# Side-chain preferences at a minibinder interface with a clostridial Ig-like protein

The target was an Ig-like domain-containing protein from Clostridium, possibly a single domain of it, and the binder was a 90-residue minibinder.

Target sequence: MKIIAKPVEMVTWTDINGKMNPVRFKIANEDESISVIKIDKVLTIDMEKLAGNNVLVYKCQSVIKGSERLYELKYEFSTCKWILWKL

Starting binder sequence: MKYVELSDKELEEKLEFFKGAILNVHSADGKKVYTYPFKELRKYLKEEKGFTEQEVINLMLAFMTADTMADYEGIIEAIIKIVEEAKKNN

The two are predicted to dock like this:
């Protein structure tokens, strides 16, 4: 996997217990076209604590360009950003 | 998207599943979050758009599977149009 570390537009839903679930986001392809990536599975959710900044790490699986891909999304509480971390 | 008629049991299960849910659209810079509580969306759809509970749940399912990233303010209206068109093709 390659580090991307890019903030993304994200659609989420939050359940009654306050758990936030990513649904889909967009990426720019090498030819500058846009692809919408649907999160097919969230495999794990972990909390990282970096210098007092909490970050949720979502390890995800999706079909991207016909292939199953594993990737990581992060949610930074301090900035309210969703980040495509590794793809 | 295909409109799906749920059994009474399935419908009640989905209504309970989305109870208290909040749909969110987040900008990349983290400065804008558009929020659509299911309770308020359900009320709006039923009272202003004349949706049945079947149609409300079909909208939620379409939201989860849509291929579009509409403008933050317009994503729900875009999905409503998709569901309305699917109903006409029953």
């Amino acid at each position: 996997m390659k580090i991307i570390a890019k903030p993304v537009e994200m659609v989420t839903w939050t359940d009654i217990n306050g758990k936030m679930n990513p649904v889909r986001f967009k990426i720019a392809n090498e030819d500058e076209s846009i692809s919408v990536i649907k999160i097919d599975k969230v495999l794990t959710i972990d909390m990282e604590k970096l210098a007092g900044n909490n970050v949720l790490v979502y390890k995800c699986q999706s079909v991207i360009k016909g292939s199953e891909r594993l990737y990581e999304l992060k949610y930074e509480f301090s900035t309210c950003k969703w980040i495509l971390w590794k793809l | 998207m295909k409109y799906v008629e749920l059994s009474d049991k399935e419908l009640e299960e989905k209504l309970e599943f989305f109870k208290g849910a909040i749909l969110n659209v987040h900008s990349a810079d983290g400065k804008k979050v558009y929020t659509y509580p299911f309770k308020e969306l359900r009320k709006y759809l039923k009272e202003e758009k004349g949706f049945t509970e079947q149609e409300v749940i079909n909208l939620m399912l379409a939201f989860m599977t849509a291929d579009t990233m509409a403008d933050y303010e317009g994503i729900i209206e875009a999905i409503i149009k998709i569901v309305e068109e699917a109903k006409k093709n029953n």

The site consisted mainly of β-strands. The binder's first strand paired with target residues M10, T12 and T14, while its helices and loops met E9, V11, W13, R24 and K38. All structures and binding outcomes described here were predicted by modelling rather than measured. Each mutant was made from, and compared with, the best design so far, termed the incumbent.

## The flanks of the paired strand

For F17Y, in the binder's first helix, the predicted consequence was weaker binding. Both rings lay against target W13, but binder N24 lost its side-chain hydrogen bond to T12, and A28 its contact with E9. The added hydroxyl may have been poorly accommodated.

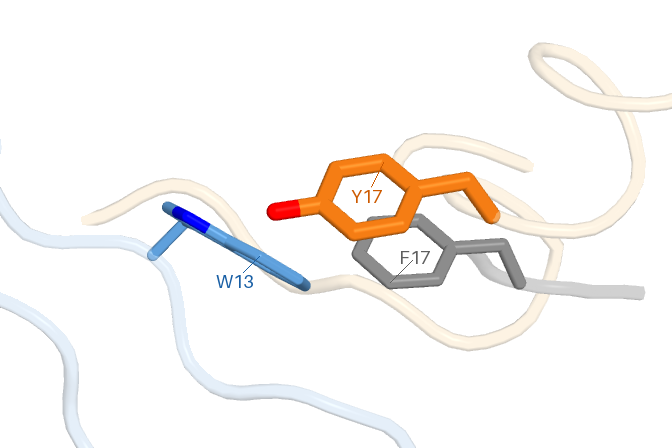
Binder F17Y beside target W13, with the old side chain in gray, the new one in orange and the target in blue. Here and below, any dashes link polar atoms that lie close in one sampled model; some don't hold up in repeat predictions, and the text doesn't count them.

The mutant carrying D29W underperformed the incumbent in the model. This loop aspartate had grazed target T79 and K81, whereas tryptophan grazed only K81. Binder H26 and V33 gained contacts around target Y75 and C80, so the contacts did not explain the decline.

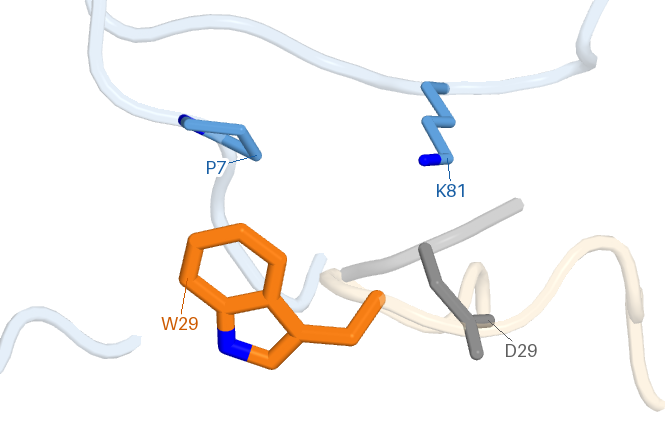
Binder D29W with target P7 and K81.

With I22Y and D29S introduced, predicted affinity fell. Tyrosine kept the first strand's main-chain hydrogen bond to target T14, and serine brushed T79 and K81 as aspartate had. Neither change offered a clear cause.

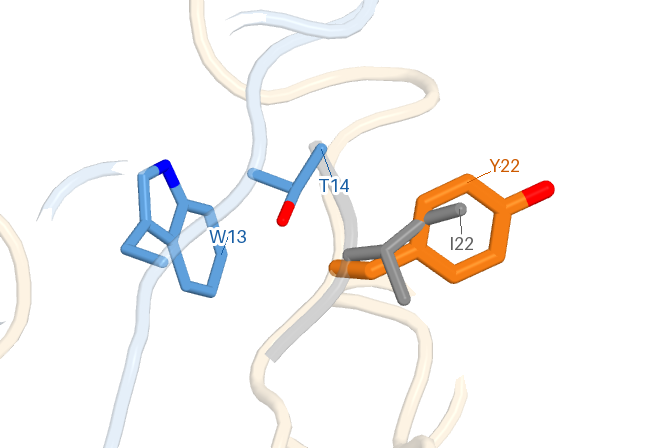
Binder I22Y with target W13 and T14.

The model suggested that K19M, in the first helix, probably weakened binding. Lysine had only skimmed target I16, and methionine made no lasting contact. A hydrophobic side chain presumably had little to gain there.

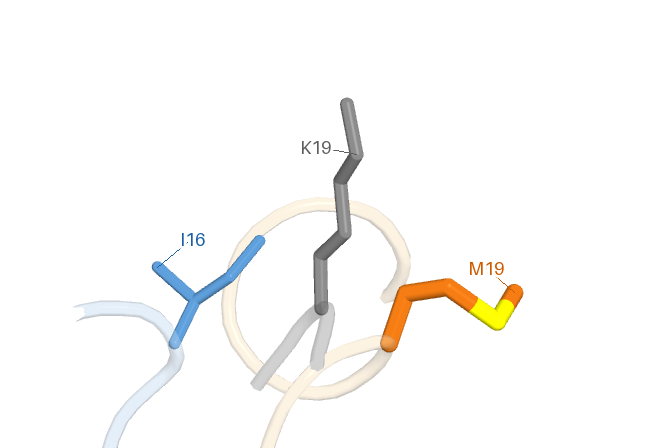
Binder K19M near target I16.

## The loop facing K38 and the core of the strand

For D29E with D67E, the computed result was poorer binding. Binder D67, in the loop after the third helix, had formed a salt bridge with target K38. Glutamate scarcely met that lysine, and E29 remained marginal at K81. Both charges were conserved, suggesting that side-chain length mattered at one or both positions.

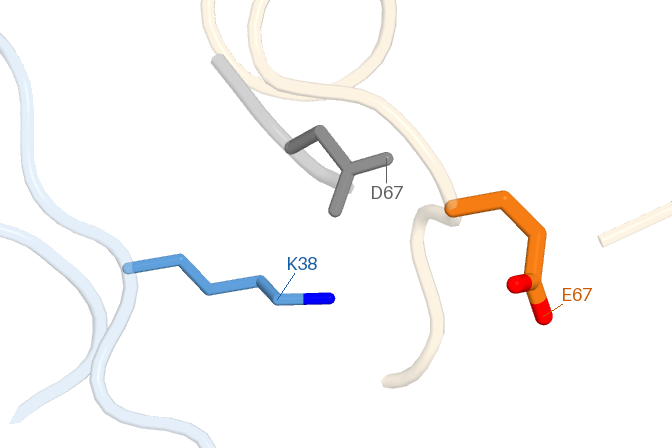
Binder D67E and target K38, with the old binder superimposed on the new pose.

The binder combining D29W and D67M was predicted to fall far short of the incumbent. It could not be placed reliably on the target, so its contacts were unknown. Methionine cannot form the K38 salt bridge, which plausibly compounded the penalty seen with D29W alone.

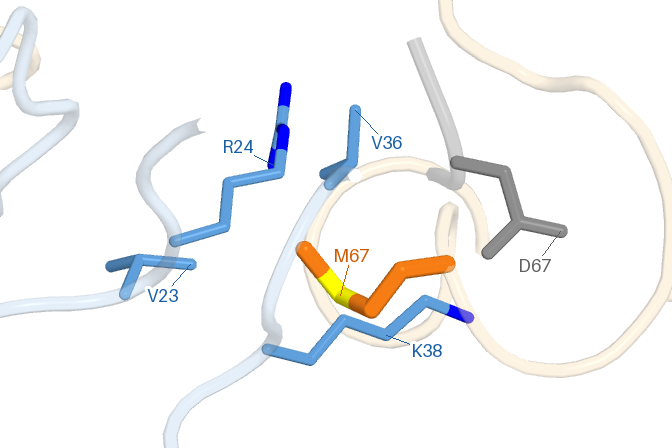
Binder D67M, laid onto the earlier design's pose, with target V23, R24, V36 and K38.

When N24F and D29A were introduced, modelled affinity dropped sharply. In the first strand, the N24 amide had hydrogen-bonded to target T12 and T14. Phenylalanine preserved the backbone pairing but merely rested against T14, while A29 grazed K81. Depriving the threonines of a polar partner may have been costly, although the alanine's share was not isolated.

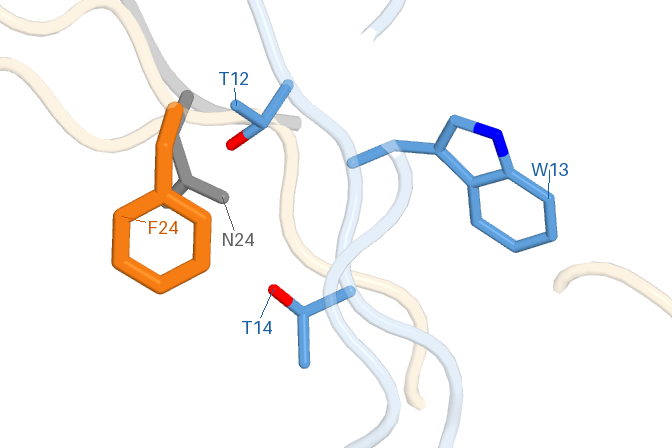
Binder N24F with target T12, W13 and T14.

The expectation for D67I alone was weaker binding. Isoleucine gave up the salt bridge to target K38 and found no stable contact, and the backbone of binder F63 lost its hydrogen bond to R24. Together with the glutamate and methionine mutants, this pointed to a preference for a short acidic side chain.

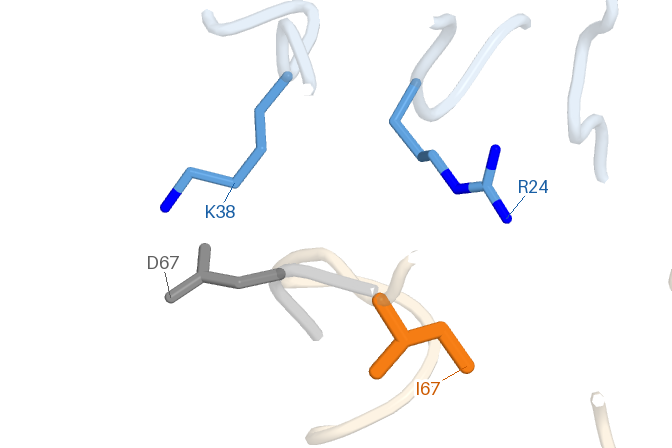
Binder D67I with target R24 and K38.

For H26Q, in the first strand, predicted binding held. Histidine had lain against target M10, T12 and W82 and hydrogen-bonded to T12. Glutamine retained the backbone pairing with M10 and the W82 contact, and bonded instead to the C80 backbone. The exchange appeared roughly even, and histidine was kept.

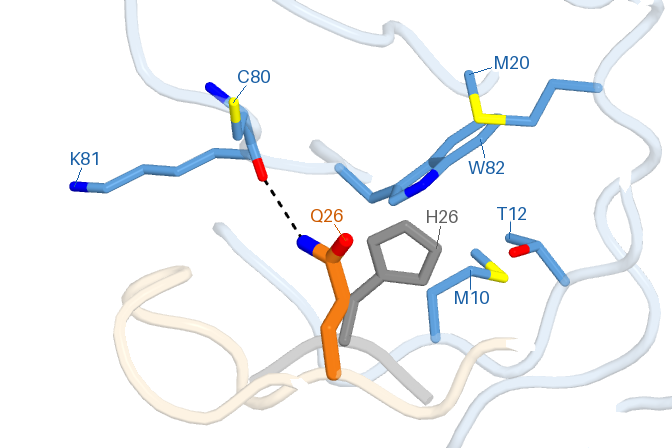
Binder H26Q among target M10, T12, M20, C80, K81 and W82.

The mutant with H26F and L59F was predicted to outbind the incumbent by a wide margin, and both substitutions were carried forward. F26 kept the backbone pairing and extended the packing from target M10, T12 and W82 to M20, Y75 and C80. This largely aromatic and sulfur-rich pocket should suit a nonpolar ring. Position 59, in the third helix, made no persistent target contact before or after, so F26 was the likelier contributor, though neither was tested alone.

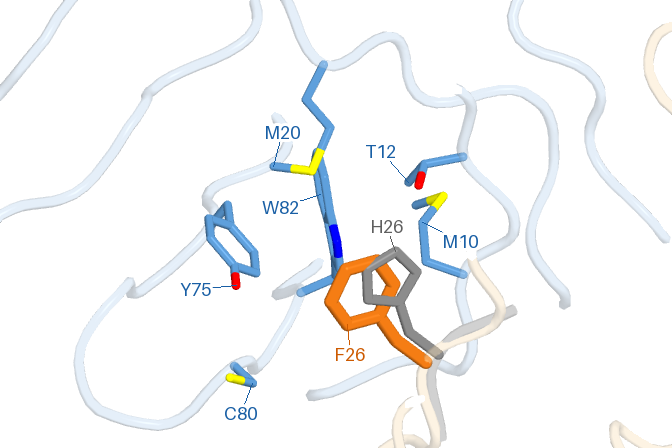
Binder H26F among target M10, T12, M20, Y75, C80 and W82.

With F26R and A66K in place, computed affinity fell steeply. Arginine maintained the backbone pairing but, within the pocket, packed only against C80. In the loop, A66 had bonded through its backbone to target R24, which K66 hardly reached, and both links to K38 disappeared. Lost packing and added positive charge near a basic patch could each have contributed.

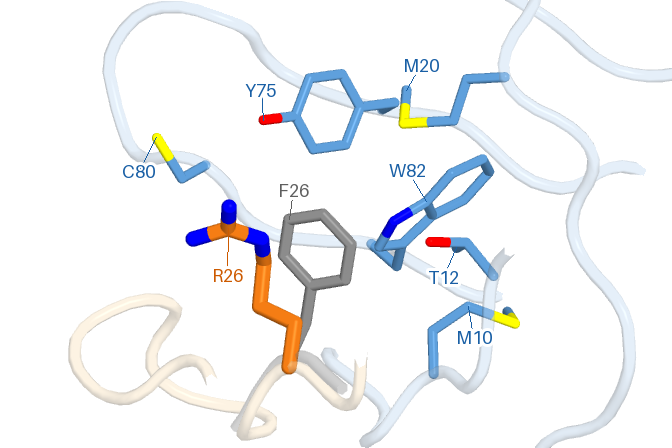
Binder F26R among target M10, T12, M20, Y75, C80 and W82.

## The sheet face from W13 to E9

Modelling indicated that I22L with L23V, both in the first strand, weakened binding. L22 still paired with target T14, but where L23 had packed against W13, the shorter valine only brushed T12 and W13. Looser coverage of the tryptophan was one plausible cause; the binder's D67 salt bridge and T68 hydrogen bond were also lost.

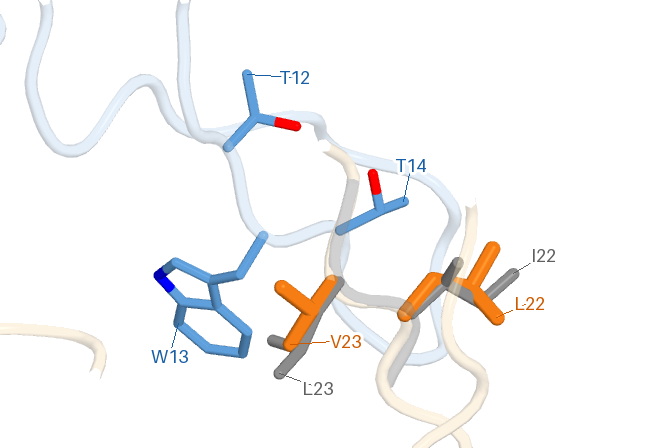
Binder I22L and L23V with target T12, W13 and T14.

For F63D, in the third helix, the predicted effect was a loss of affinity. Aspartate kept the backbone hydrogen bond to target R24 and added a salt bridge to it, but surrendered the ring's contact with V11. The new charge pair apparently could not replace hydrophobic packing.

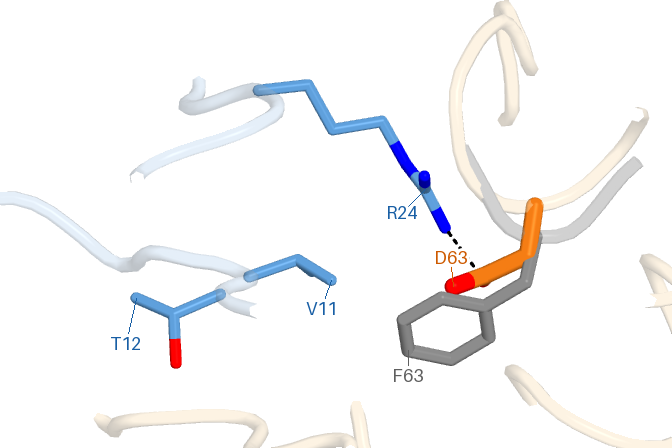
Binder F63D with target V11, T12 and R24.

The M64I mutant roughly matched the incumbent in predicted binding and was not adopted. Either residue packed from the third helix onto target W13, suggesting some tolerance of hydrophobic shape. The binder's D67 salt bridge and T68 hydrogen bond vanished here without evident cost, a caution against blaming other declines on those losses alone.

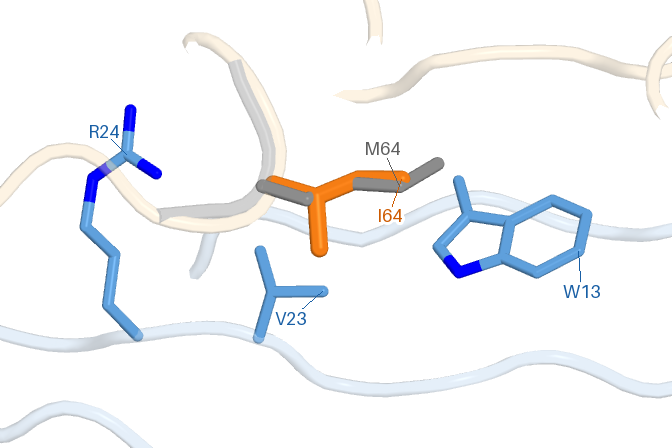
Binder M64I with target W13, V23 and R24.

With F17I and D29S introduced, modelled affinity held steady, and the incumbent stayed. Isoleucine touched target W13 more lightly than phenylalanine had, while serine kept the glancing contacts with T79 and K81. Unless opposing effects cancelled, neither the ring at 17 nor the charge at 29 was essential.

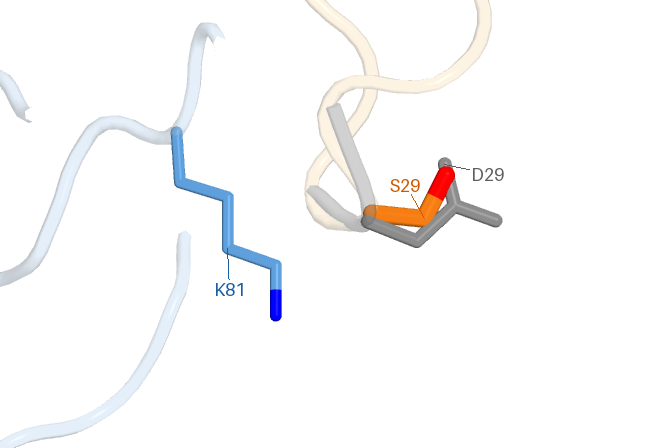
Binder D29S near target K81.

The pair K19S and D29E was expected to weaken binding. Serine lost the faint contact with target I16, and glutamate skimmed only K81. Further away, binder M69 left target E9 and V11 for K26 and I34. The small local changes did not readily account for the result.

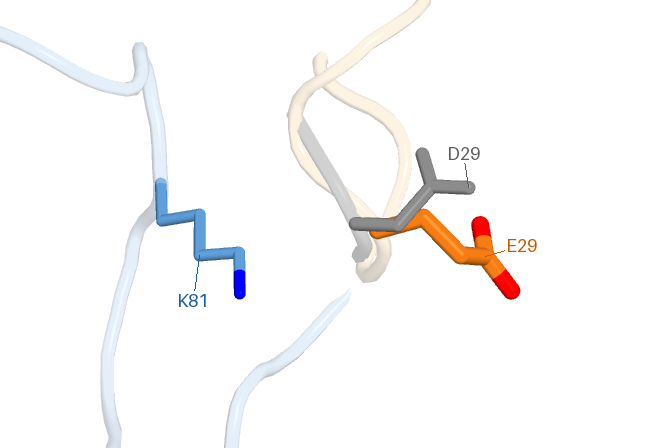
Binder D29E near target K81.

For Y72P, at the start of the fourth helix, predicted binding improved, and this mutant became the incumbent. Proline still lay against target E9, though without the tyrosine's hydrogen bond. Nearby, binder M69 gained packing on target M10 and a backbone hydrogen bond to K26. Proline often suits a helix's first turn and may have seated the preceding loop better, despite binder D71 approaching the like-charged E9.

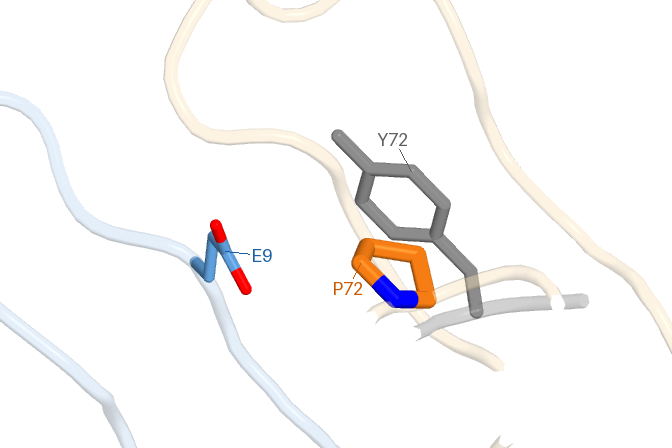
Binder Y72P beside target E9.

The binder with N24R was computed to perform about as well as the incumbent, which was retained. Asparagine by then contributed only backbone pairing with target T12. Arginine preserved this and added hydrogen bonds to T12 and T14, perhaps offset by the cost of ordering a long side chain.

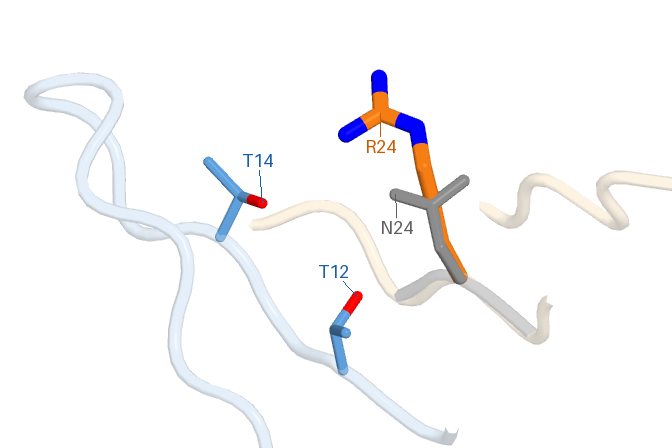
Binder N24R with target T12 and T14.

## The interface as a whole

The best design carried H26F, L59F and Y72P and was predicted to bind far better than the starting binder.

Final binder sequence: MKYVELSDKELEEKLEFFKGAILNVFSADGKKVYTYPFKELRKYLKEEKGFTEQEVINFMLAFMTADTMADPEGIIEAIIKIVEEAKKNN

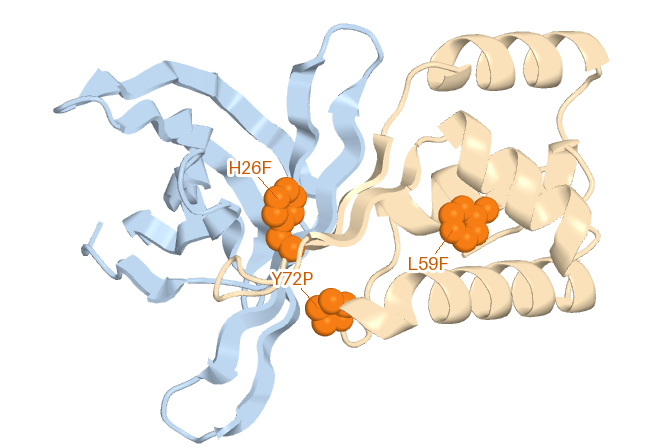
The final complex, with the target in pale blue, the binder in pale orange and the side chains that differ from the start as orange spheres.

The predictions favored a binder strand paired with target M10, T12 and T14, with phenylalanine at binder position 26 (tested alongside F59) filling the pocket around M20, Y75 and W82. They also favored hydrophobic cover for target V11 and W13, supplied by F63, L23 and either methionine or isoleucine at 64. Aspartate was preferred at 67, opposite target K38, and proline at 72, while asparagine or arginine served at 24 beside the threonines.

The predictions argued against aspartate at 63, tyrosine at 17 and tryptophan at 29, and tentatively against replacing K19. Less directly, because they appeared only in double mutants, arginine at 26, lysine at 66, phenylalanine at 24, valine at 23, glutamate at 29 and replacements of I22 were also disfavored.